The target is a Sel1 repeat family protein from Spirochaetaceae, and the sequence used here may be only one domain of it. Sel1 repeats are short pairs of helices that stack side by side and often serve as docking surfaces for other proteins.

Target sequence: MVDNNKKKTIFNIIPEEGFIKIPKTGSVVVSSGDRVVLVRKANELMNKKDYNGAKRIYLAIEYSAGLIRLGDYYENNGNTLEALKMYKAAKAQAKLENISKKMADVLRVWLKS

The site lies toward the end of this chain, on helices running from about T80 to L111 and the loop at S113. Much of it is greasy: L81, L84, L96, L107, W110 and L111, with M103 and A104 among them. Charged residues border these, K85 and K88 being positive and E97 negative.

The binder is a 71-residue helical miniprotein.

Starting binder sequence: MSDEDLSEFAKAIDKLSEKELRNPNSRRARKRVVKTLVRALGAAIRTDDDDVFDRVVERLLKIVEFVMRQR

Predicted complex (target, then binder):
Amino acid sequence: MVDNNKKKTIFNIIPEEGFIKIPKTGSVVVSSGDRVVLVRKANELMNKKDYNGAKRIYLAIEYSAGLIRLGDYYENNGNTLEALKMYKAAKAQAKLENISKKMADVLRVWLKS
Amino acid sequence: MSDEDLSEFAKAIDKLSEKELRNPNSRRARKRVVKTLVRALGAAIRTDDDDVFDRVVERLLKIVEFVMRQR
Repeated sequence: MVDNNKKKTIFNIIPEEGFIKIPKTGSVVVSSGDRVVLVRKANELMNKKDYNGAKRIYLAIEYSAGLIRLGDYYENNGNTLEALKMYKAAKAQAKLENISKKMADVLRVWLKS
Repeated sequence: MSDEDLSEFAKAIDKLSEKELRNPNSRRARKRVVKTLVRALGAAIRTDDDDVFDRVVERLLKIVEFVMRQR
């Protein structure tokens, strides 16, 4: 019996060059097997310093550990806005509150000057 | 605070920061701006609306960076 159902992966759904808009209210639903493959691919992209490629996959599958890793990268490299976006997507509330406190402290110093 | 309120709040913050720049010695106005910004920041990190989060956080961060340059 010829298997005419090629396994459909998220890579076939998301074009490499023009990422389809990721739904803001949800993520792509994938099987647990497909999820493992996507995590491995995104980690590979991180190792190759393709942060945008890794970001797209981590966001699509809501992989919190990967998103936090990206947030840490962006924060350490002075890109505070992207760090906040990654931490928000990861639902890493403690990370968000830590940066929020730093920002509030800056404003309070300005008040006193 | 609603998502529409946060968006209008961000616009109001922009206008208020410009006013403070033109009158740098107005401590009463500065106090009101800081109180408003800190409240907006707290609301923004708790919102469930990613669009509102992005808009408000980006604007607040720009204000914070501007303040840091004033030293």

Its second and third helices face the target. On helix 2, R30 hydrogen-bonds to the backbone of the target's W110 and S113, V34 and L37 meet L107, L41 lies against S100 and M103, and I45 pairs through its backbone with Q93. On helix 3, F53 sits among L84, K88 and L96, while L61, V64 and V67 cover the stretch from T80 to W110. Structures and outcomes alike are computed: every effect described below rests on how a structure prediction model rates the interface, not on a measurement.

Trial 1 combined four changes, R30I/R46E/T47E/F53L. Its predicted affinity was greatly diminished versus the parent sequence, which was kept. In the parent, R30 held the backbone near W110, R46 lay near K88, Q93 and E97, T47 made a backbone hydrogen bond to K88, and F53 filled the space between L84, K88 and L96. The model settled on no reliable placement for the variant, so its new contacts cannot be read. One likely contributor is R46E, which sets a negative charge near the target's E97.

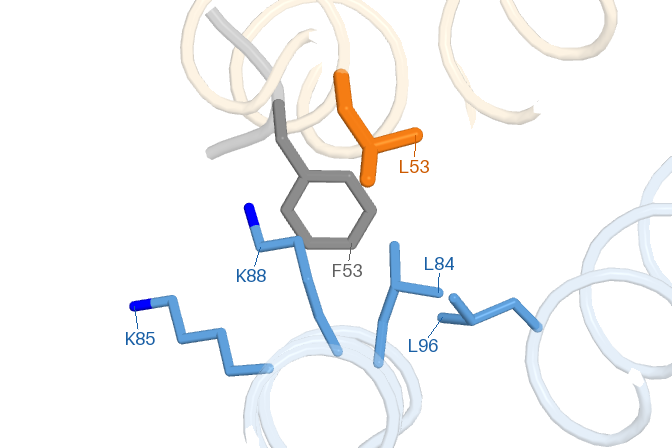
F53L, with the old side chain in gray, the new one in orange and the target's L84, K85, K88 and L96 in blue. Here and below, any dashes link polar atoms that lie close in one sampled model; the text goes by what most predictions agree on, which may be fewer bonds.

Trial 2 made two changes, R30M/E58K, to the same parent. They were predicted to render the binder plainly less potent at binding the target, and the parent stayed. M30 still touched W110 but lost the hydrogen bonds to the backbone of W110 and S113, as well as L111. K58 had only slight contact with L81, where E58 had rested. The whole binder shifted: D48 and D50 gained salt bridges with K88, while I45 lost its backbone bond to Q93 and L37 left L107. A probable reason is that methionine, being uncharged and nonpolar, cannot replace arginine's hydrogen bonds.

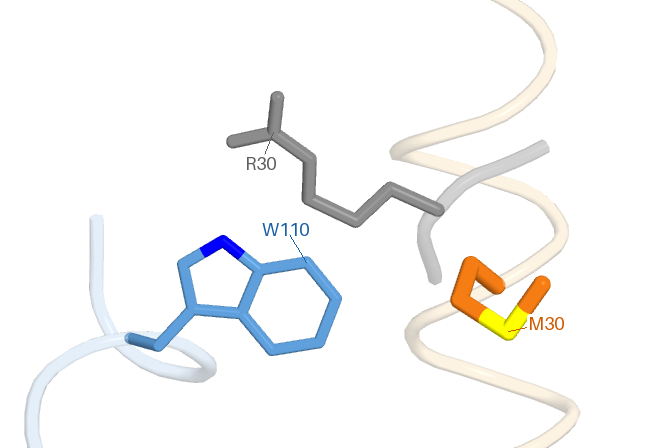
R30M beside the target's W110, with the old binder laid onto the new pose.

Trial 3 tested F53H/E58Q. The logged prediction was a binder likely much looser than the parent sequence, which was again retained. F53 had packed against L84, K88 and L96, and E58 against L81. No trustworthy pose emerged for H53 or Q58. Histidine is more polar than phenylalanine, which probably suits this largely greasy pocket poorly.

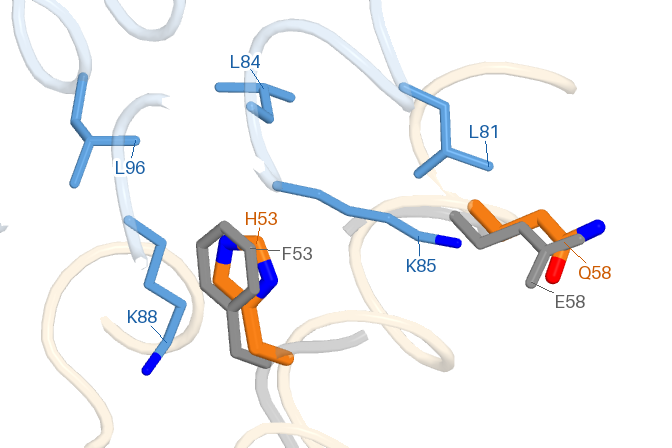
F53H and E58Q, with the target's L81, L84, K85, K88 and L96.

Trial 4 introduced R27E/L41I/L61I/V67I. As I see it, this was a plain predicted loss for binding, and the parent did not change. The contacts moved only a little. I41 kept S100 and M103; I61 kept T80 and L81 but exchanged M103 for L84; I67 kept W110 but lost V106. E27, like R27, only grazed the end of the site. Isoleucine is as greasy as leucine but branches closer to the backbone, so a poorer fit is a reasonable inference, though the contacts do not show which change mattered.

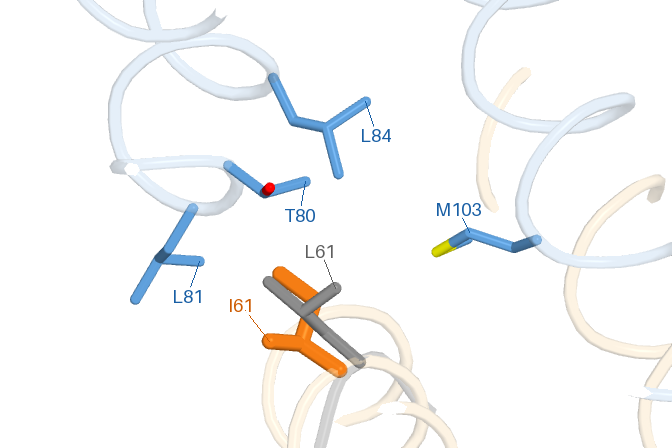
L61I, with the target's T80, L81, L84 and M103.

Trial 5 brought together R30K/V33F/L41Y/V57Q. Predicted affinity was greatly diminished versus the parent sequence, so none of the four was carried forward. R30 had bonded to the backbone of W110 and S113, V33 had lain at the edge of W110, L41 had covered S100 and M103, and V57 had touched L84. The variant's placement was too uncertain to interpret. V57Q puts a polar side chain where a greasy one had met leucine, a plausible part of the loss.

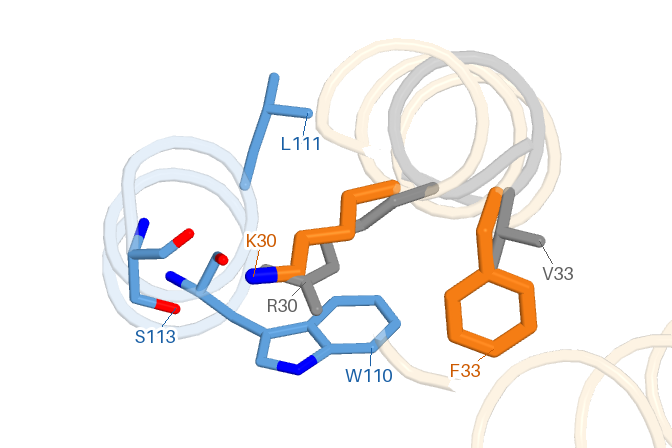
R30K and V33F near the target's W110, L111 and S113, with the variant laid onto the earlier design's pose.

Trial 6 paired R30K with three other changes, as L21I/R30K/K31E/F66H. The set was predicted to render the binder plainly less potent than the parent, which remained in place. K30 reproduced R30's contacts in full, including the hydrogen bonds to the backbone of W110 and S113. E31 still lay on L111, I21 only brushed W110, and position 66 touched nothing on the target before or after. Farther along, I45 lost its backbone bond to Q93 and F53 lost L96. The local contacts do not explain the result.

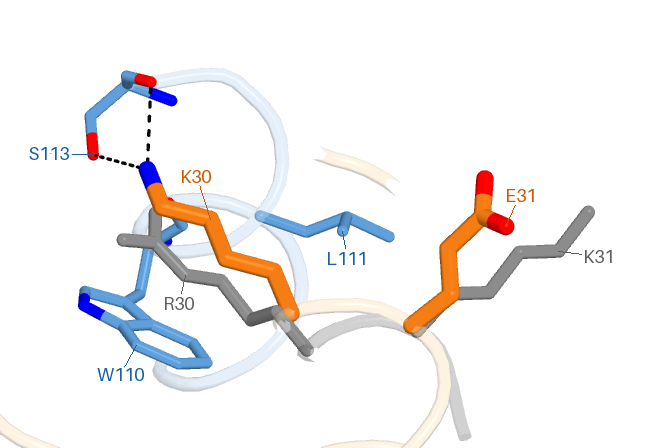
R30K and K31E, with the target's W110, L111 and S113 and the old binder laid onto the new pose.

Trial 7 tried R30D/V67Y. The log entry read as a binder likely much looser than the parent, which was kept. R30 had bonded to the backbone at W110 and S113, and V67 had nestled against V106 and W110. Neither new side chain could be placed with confidence. Aspartate is shorter than arginine and carries the opposite charge, so it probably could not reproduce R30's role.

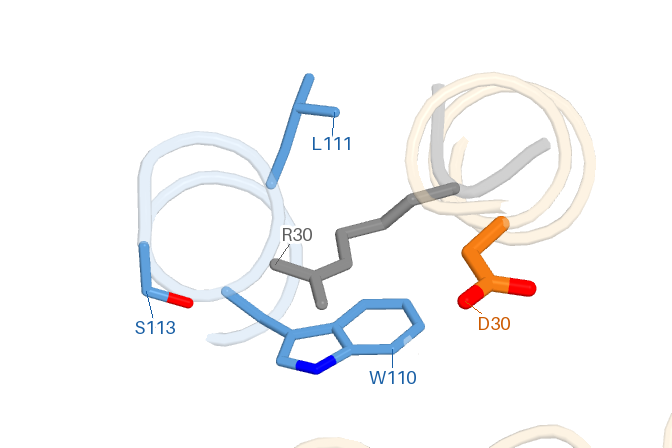
R30D near the target's W110, L111 and S113, with the variant laid onto the earlier design's pose.

Trial 8 applied V33L/F53H/L61A/V64I. To my eye this was a large predicted loss for binding, and the parent stood. L33 gained a firmer contact with W110. H53, however, kept only K88 and gave up L84 and L96; A61 kept L81 but lost T80 and M103; I64 lost V106. The likeliest reading is that a polar residue at 53 and a much smaller one at 61 left greasy target surface poorly covered.

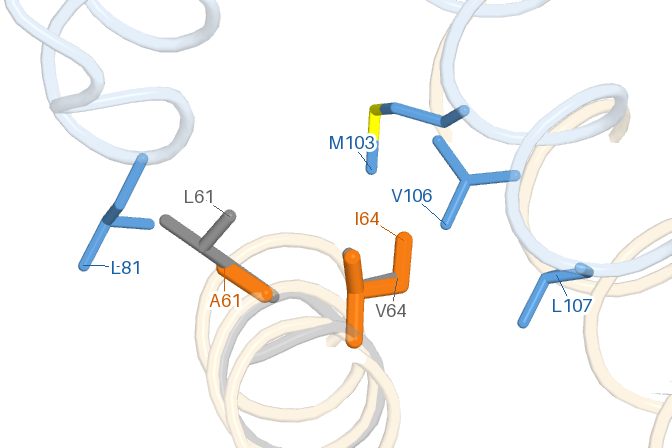
V64I and L61A, with the target's L81, M103, V106 and L107 and the old binder laid onto the new pose.

Trial 9 made two conservative changes, R30K/D51E. Predicted affinity was retained from the parent sequence, with no clear difference, so the parent was left as it was. K30 kept the hydrogen bonds to the backbone of W110 and S113 and the packing on W110 and L111, and added another hydrogen bond to S113. Position 51 had no steady contact with the target in either form. Both changes preserve charge, which probably explains why so little moved.

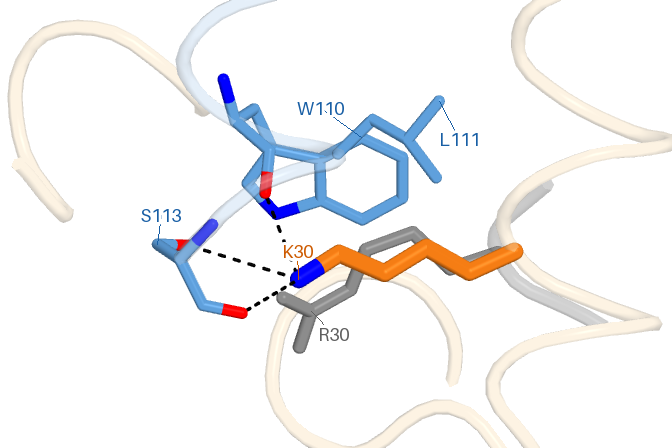
R30K, with the target's W110, L111 and S113.

Trial 10 altered the middle of helix 2 with L41H/I45F. The pair was predicted to render the binder plainly less potent than the parent, which was retained. H41 formed a hydrogen bond with S100 but lost M103. F45 reached L84 and kept L96, yet gave up E97, S100 and the backbone bond to Q93. The binder shifted, and although D54 gained a salt bridge with K85, R30 lost L111, V38 lost A104 and F53 lost L96. Phenylalanine's greater bulk at 45 may have forced that shift.

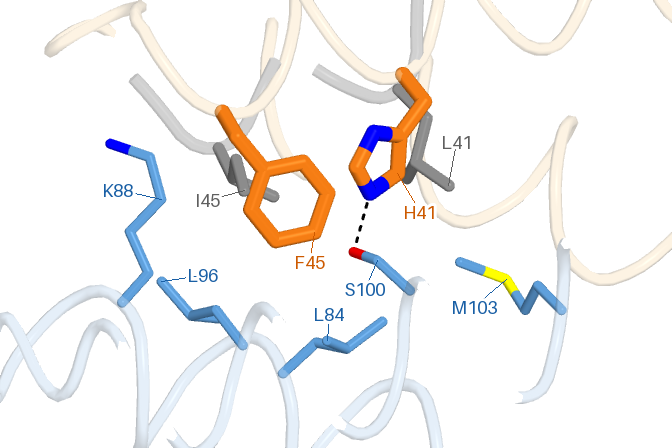
I45F and L41H, with the target's L84, K88, L96, S100 and M103 and the old binder laid onto the new pose.

Trial 11 joined R30K with a new change, as R30K/G42Y. The logged prediction was a binder likely tighter than the parent sequence, by a plain margin, and this variant became the new parent. K30 again matched R30's contacts. G42 had touched nothing on the target; Y42 packed against S100. Since R30K had made no clear difference alongside D51E, the tyrosine is the likelier source of the gain, its large aromatic ring adding contact where glycine has no side chain to offer.

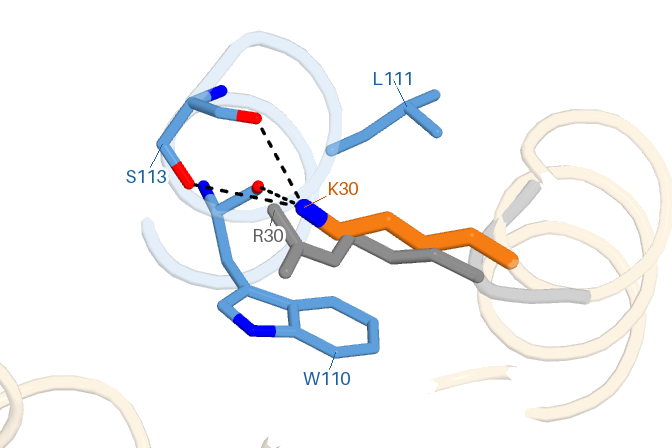
R30K, with the target's W110, L111 and S113.

Trial 12 started from that parent, now carrying K30 and Y42, and added V38F/L41F. In my reading this was a plain predicted loss for binding, and the parent was kept. F38 touched more of the target than V38 had, adding S100, M103 and L107 to A104. F41 kept M103 and reached L84 but lost S100. The binder shifted, however, and I45 lost its backbone bond to Q93 and its contact with E97, while Y42 swapped its packing on S100 for hydrogen bonds to S100 and E97. Two bulky rings were probably too much for this close-fitting stretch.

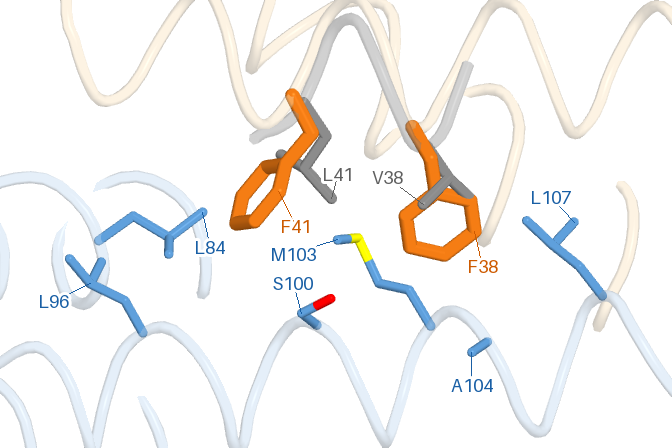
V38F and L41F, with the target's L84, L96, S100, M103, A104 and L107 and the old binder laid onto the new pose.

Trial 13 changed four positions, K30L/L41G/R46M/F53Y. Predicted affinity was greatly diminished versus the parent sequence, which remained. L30 kept only W110, G41 and M46 touched nothing, and Y53 ended up beside F19, I20 and K21, well away from its former neighbors L84, K85, K88 and L96. Contacts by L37, V38 and Y42 disappeared as the pose moved. Glycine at 41 removes a greasy side chain outright, which likely weakened the hold on M103.

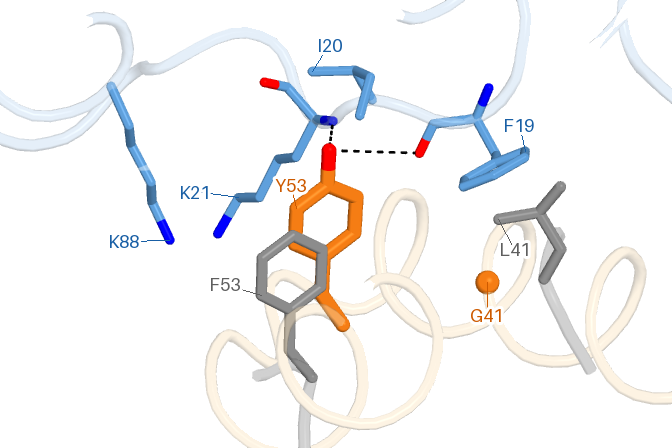
F53Y and L41G, with the target's F19, I20, K21 and K88 and the old binder laid onto the new pose.

Trial 14 made two small changes, I45L/D54E. They were predicted to render the binder plainly less potent than the parent, so neither was adopted. L45 held on to L96 but lost E97 and the backbone hydrogen bonds to K88 and Q93. E54 gained a salt bridge with K85, where D54 had only been close by. V57 no longer met L84. Losing the backbone bonds at 45 may have outweighed the new salt bridge.

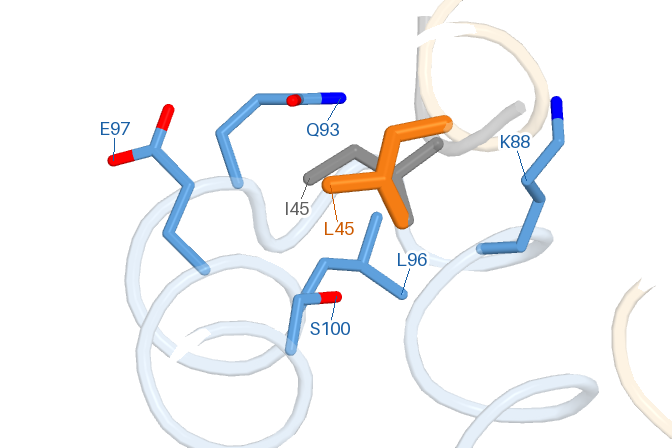
I45L, with the target's K88, Q93, L96, E97 and S100.

Trial 15 tested I45R/L60W/L61I/V67L. The log entry was a binder likely looser than the parent sequence, plainly so, and the parent continued. R45 formed a salt bridge with E97 and a hydrogen bond to S100, but the backbone bonds to K88 and Q93 were gone. W60 packed on M103 and L107, I61 lost L84 and M103, and L67 lost V106. The pose shifted, parting V38 from A104 and V64 from M103. The new polar contacts apparently did not repay what the rearrangement cost.

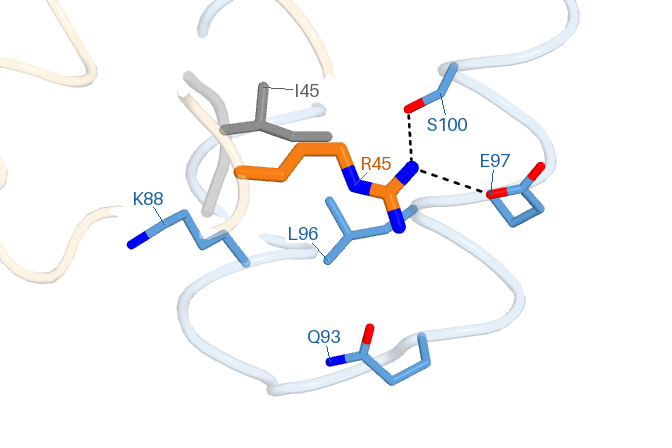
I45R, with the target's K88, Q93, L96, E97 and S100 and the old binder laid onto the new pose.

Trial 16 combined R46S/F53I. I would call it a large predicted loss for binding, and the parent was kept. R46 had lain near K88, Q93 and E97, and F53 had packed among L84, K85, K88 and L96. The model offered no dependable pose for the replacements. Isoleucine is greasy but lacks an aromatic ring and is smaller than phenylalanine, so it probably fills this pocket less well.

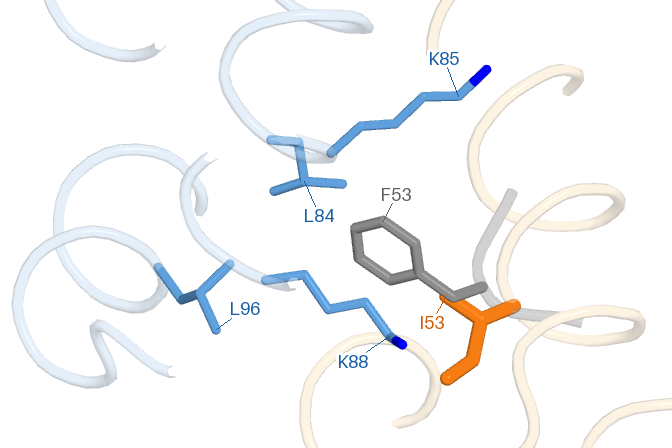
F53I, with the target's L84, K85, K88 and L96.

Trial 17 introduced K30P/L37R/E58P/L61I. Predicted affinity was plainly diminished versus the parent sequence, which stayed. P30 lost every contact K30 had made, and R37 left L107 for L111. P58 still met L81, and I61 lost only L84. V34 lost both L107 and W110. Proline tends to disrupt helices, and two were placed within them here, which may account for part of the loss.

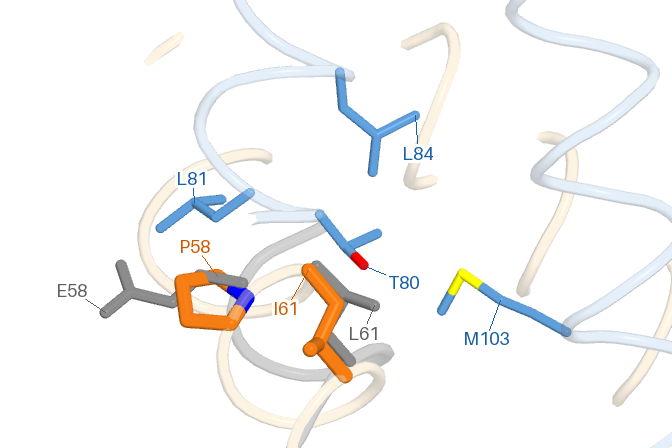
L61I and E58P, with the target's T80, L81, L84 and M103.

Trial 18 made four changes along helix 3 and just beyond it, E58R/F66M/V67A/R71Q. Together they were predicted to render the binder plainly more potent at binding the target, and the variant became the new parent. R58 kept its packing on L81 despite lying near the like-charged K85. A67 kept W110 but gave up V106, M66 touched nothing, as F66 had, and Q71 gained contact with V109. Elsewhere D54 formed a salt bridge with K85, and L16 replaced L21 against W110. The contacts do not show which change was responsible.

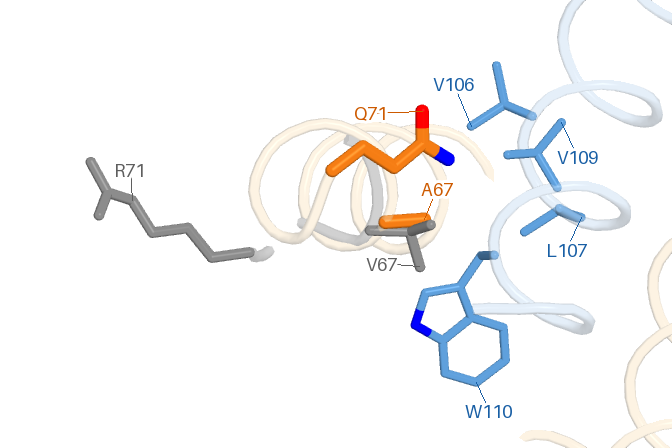
V67A and R71Q, with the target's V106, L107, V109 and W110.

Trial 19 tried L41H/Y42R/L60F/L61M on this newest parent. The logged prediction was a binder likely much looser, and the parent was kept. H41 added a hydrogen bond to S100 and held M103, and F60 gained M103 and L107. But R42 lost the tyrosine's contact with S100, and M61 lost L81. Exchanging an aromatic ring for a charged, flexible chain at 42 is one plausible contributor.

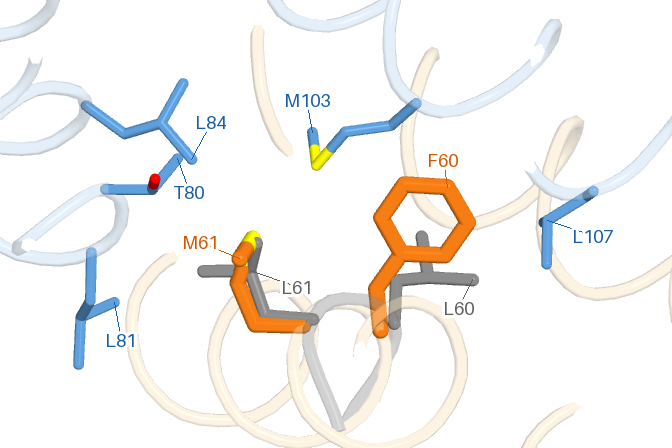
L61M and L60F, with the target's T80, L81, L84, M103 and L107.

The best design overall is therefore the variant from Trial 18. It differs from the starting binder by R30K, G42Y, E58R, F66M, V67A and R71Q, and its predicted binding is far stronger than the start's.

Final binder sequence: MSDEDLSEFAKAIDKLSEKELRNPNSRRAKKRVVKTLVRALYAAIRTDDDDVFDRVVRRLLKIVEMAMRQQ

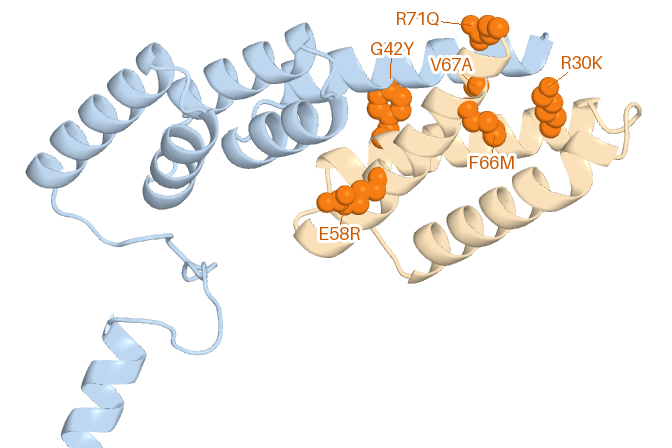
The whole final complex, target in pale blue and binder in pale orange, with the side chains that differ from the start as orange spheres.

What does this target want from a binder? The predictions favor a greasy ridge along helices 2 and 3, anchored by polar contacts at its edges. Binder position 53 gives the most consistent lesson: phenylalanine among L84, K85, K88 and L96 was favored, and every trial that replaced it, with leucine, histidine, tyrosine or isoleucine, fell far behind, though always with other changes present. Position 45 favored isoleucine, whose backbone bonds to the target were lost with phenylalanine, leucine and arginine alike. Leucine was favored at 41 and 61, where no substitute appeared in a winning set.

At position 30, a long, positively charged side chain that bonds to the backbone near W110 looks best. Lysine served about as well as arginine, while nonpolar residues, aspartate and proline appeared only in losing sets. Tyrosine at 42, packed on S100, is the best-supported addition. Arginine at 58 and a small alanine at 67 belong to the final design, but their separate worth is untested; larger residues at 67 appeared only in losses. Near the charged rim, R46 facing E97 and D54 facing K85 have sensible opposite charges.

The predictions advise against polar replacements in the greasy core, extra bulk at 38, and proline within the helices. They also caution that a new hydrogen bond or salt bridge is poor compensation when the binder must shift to make it.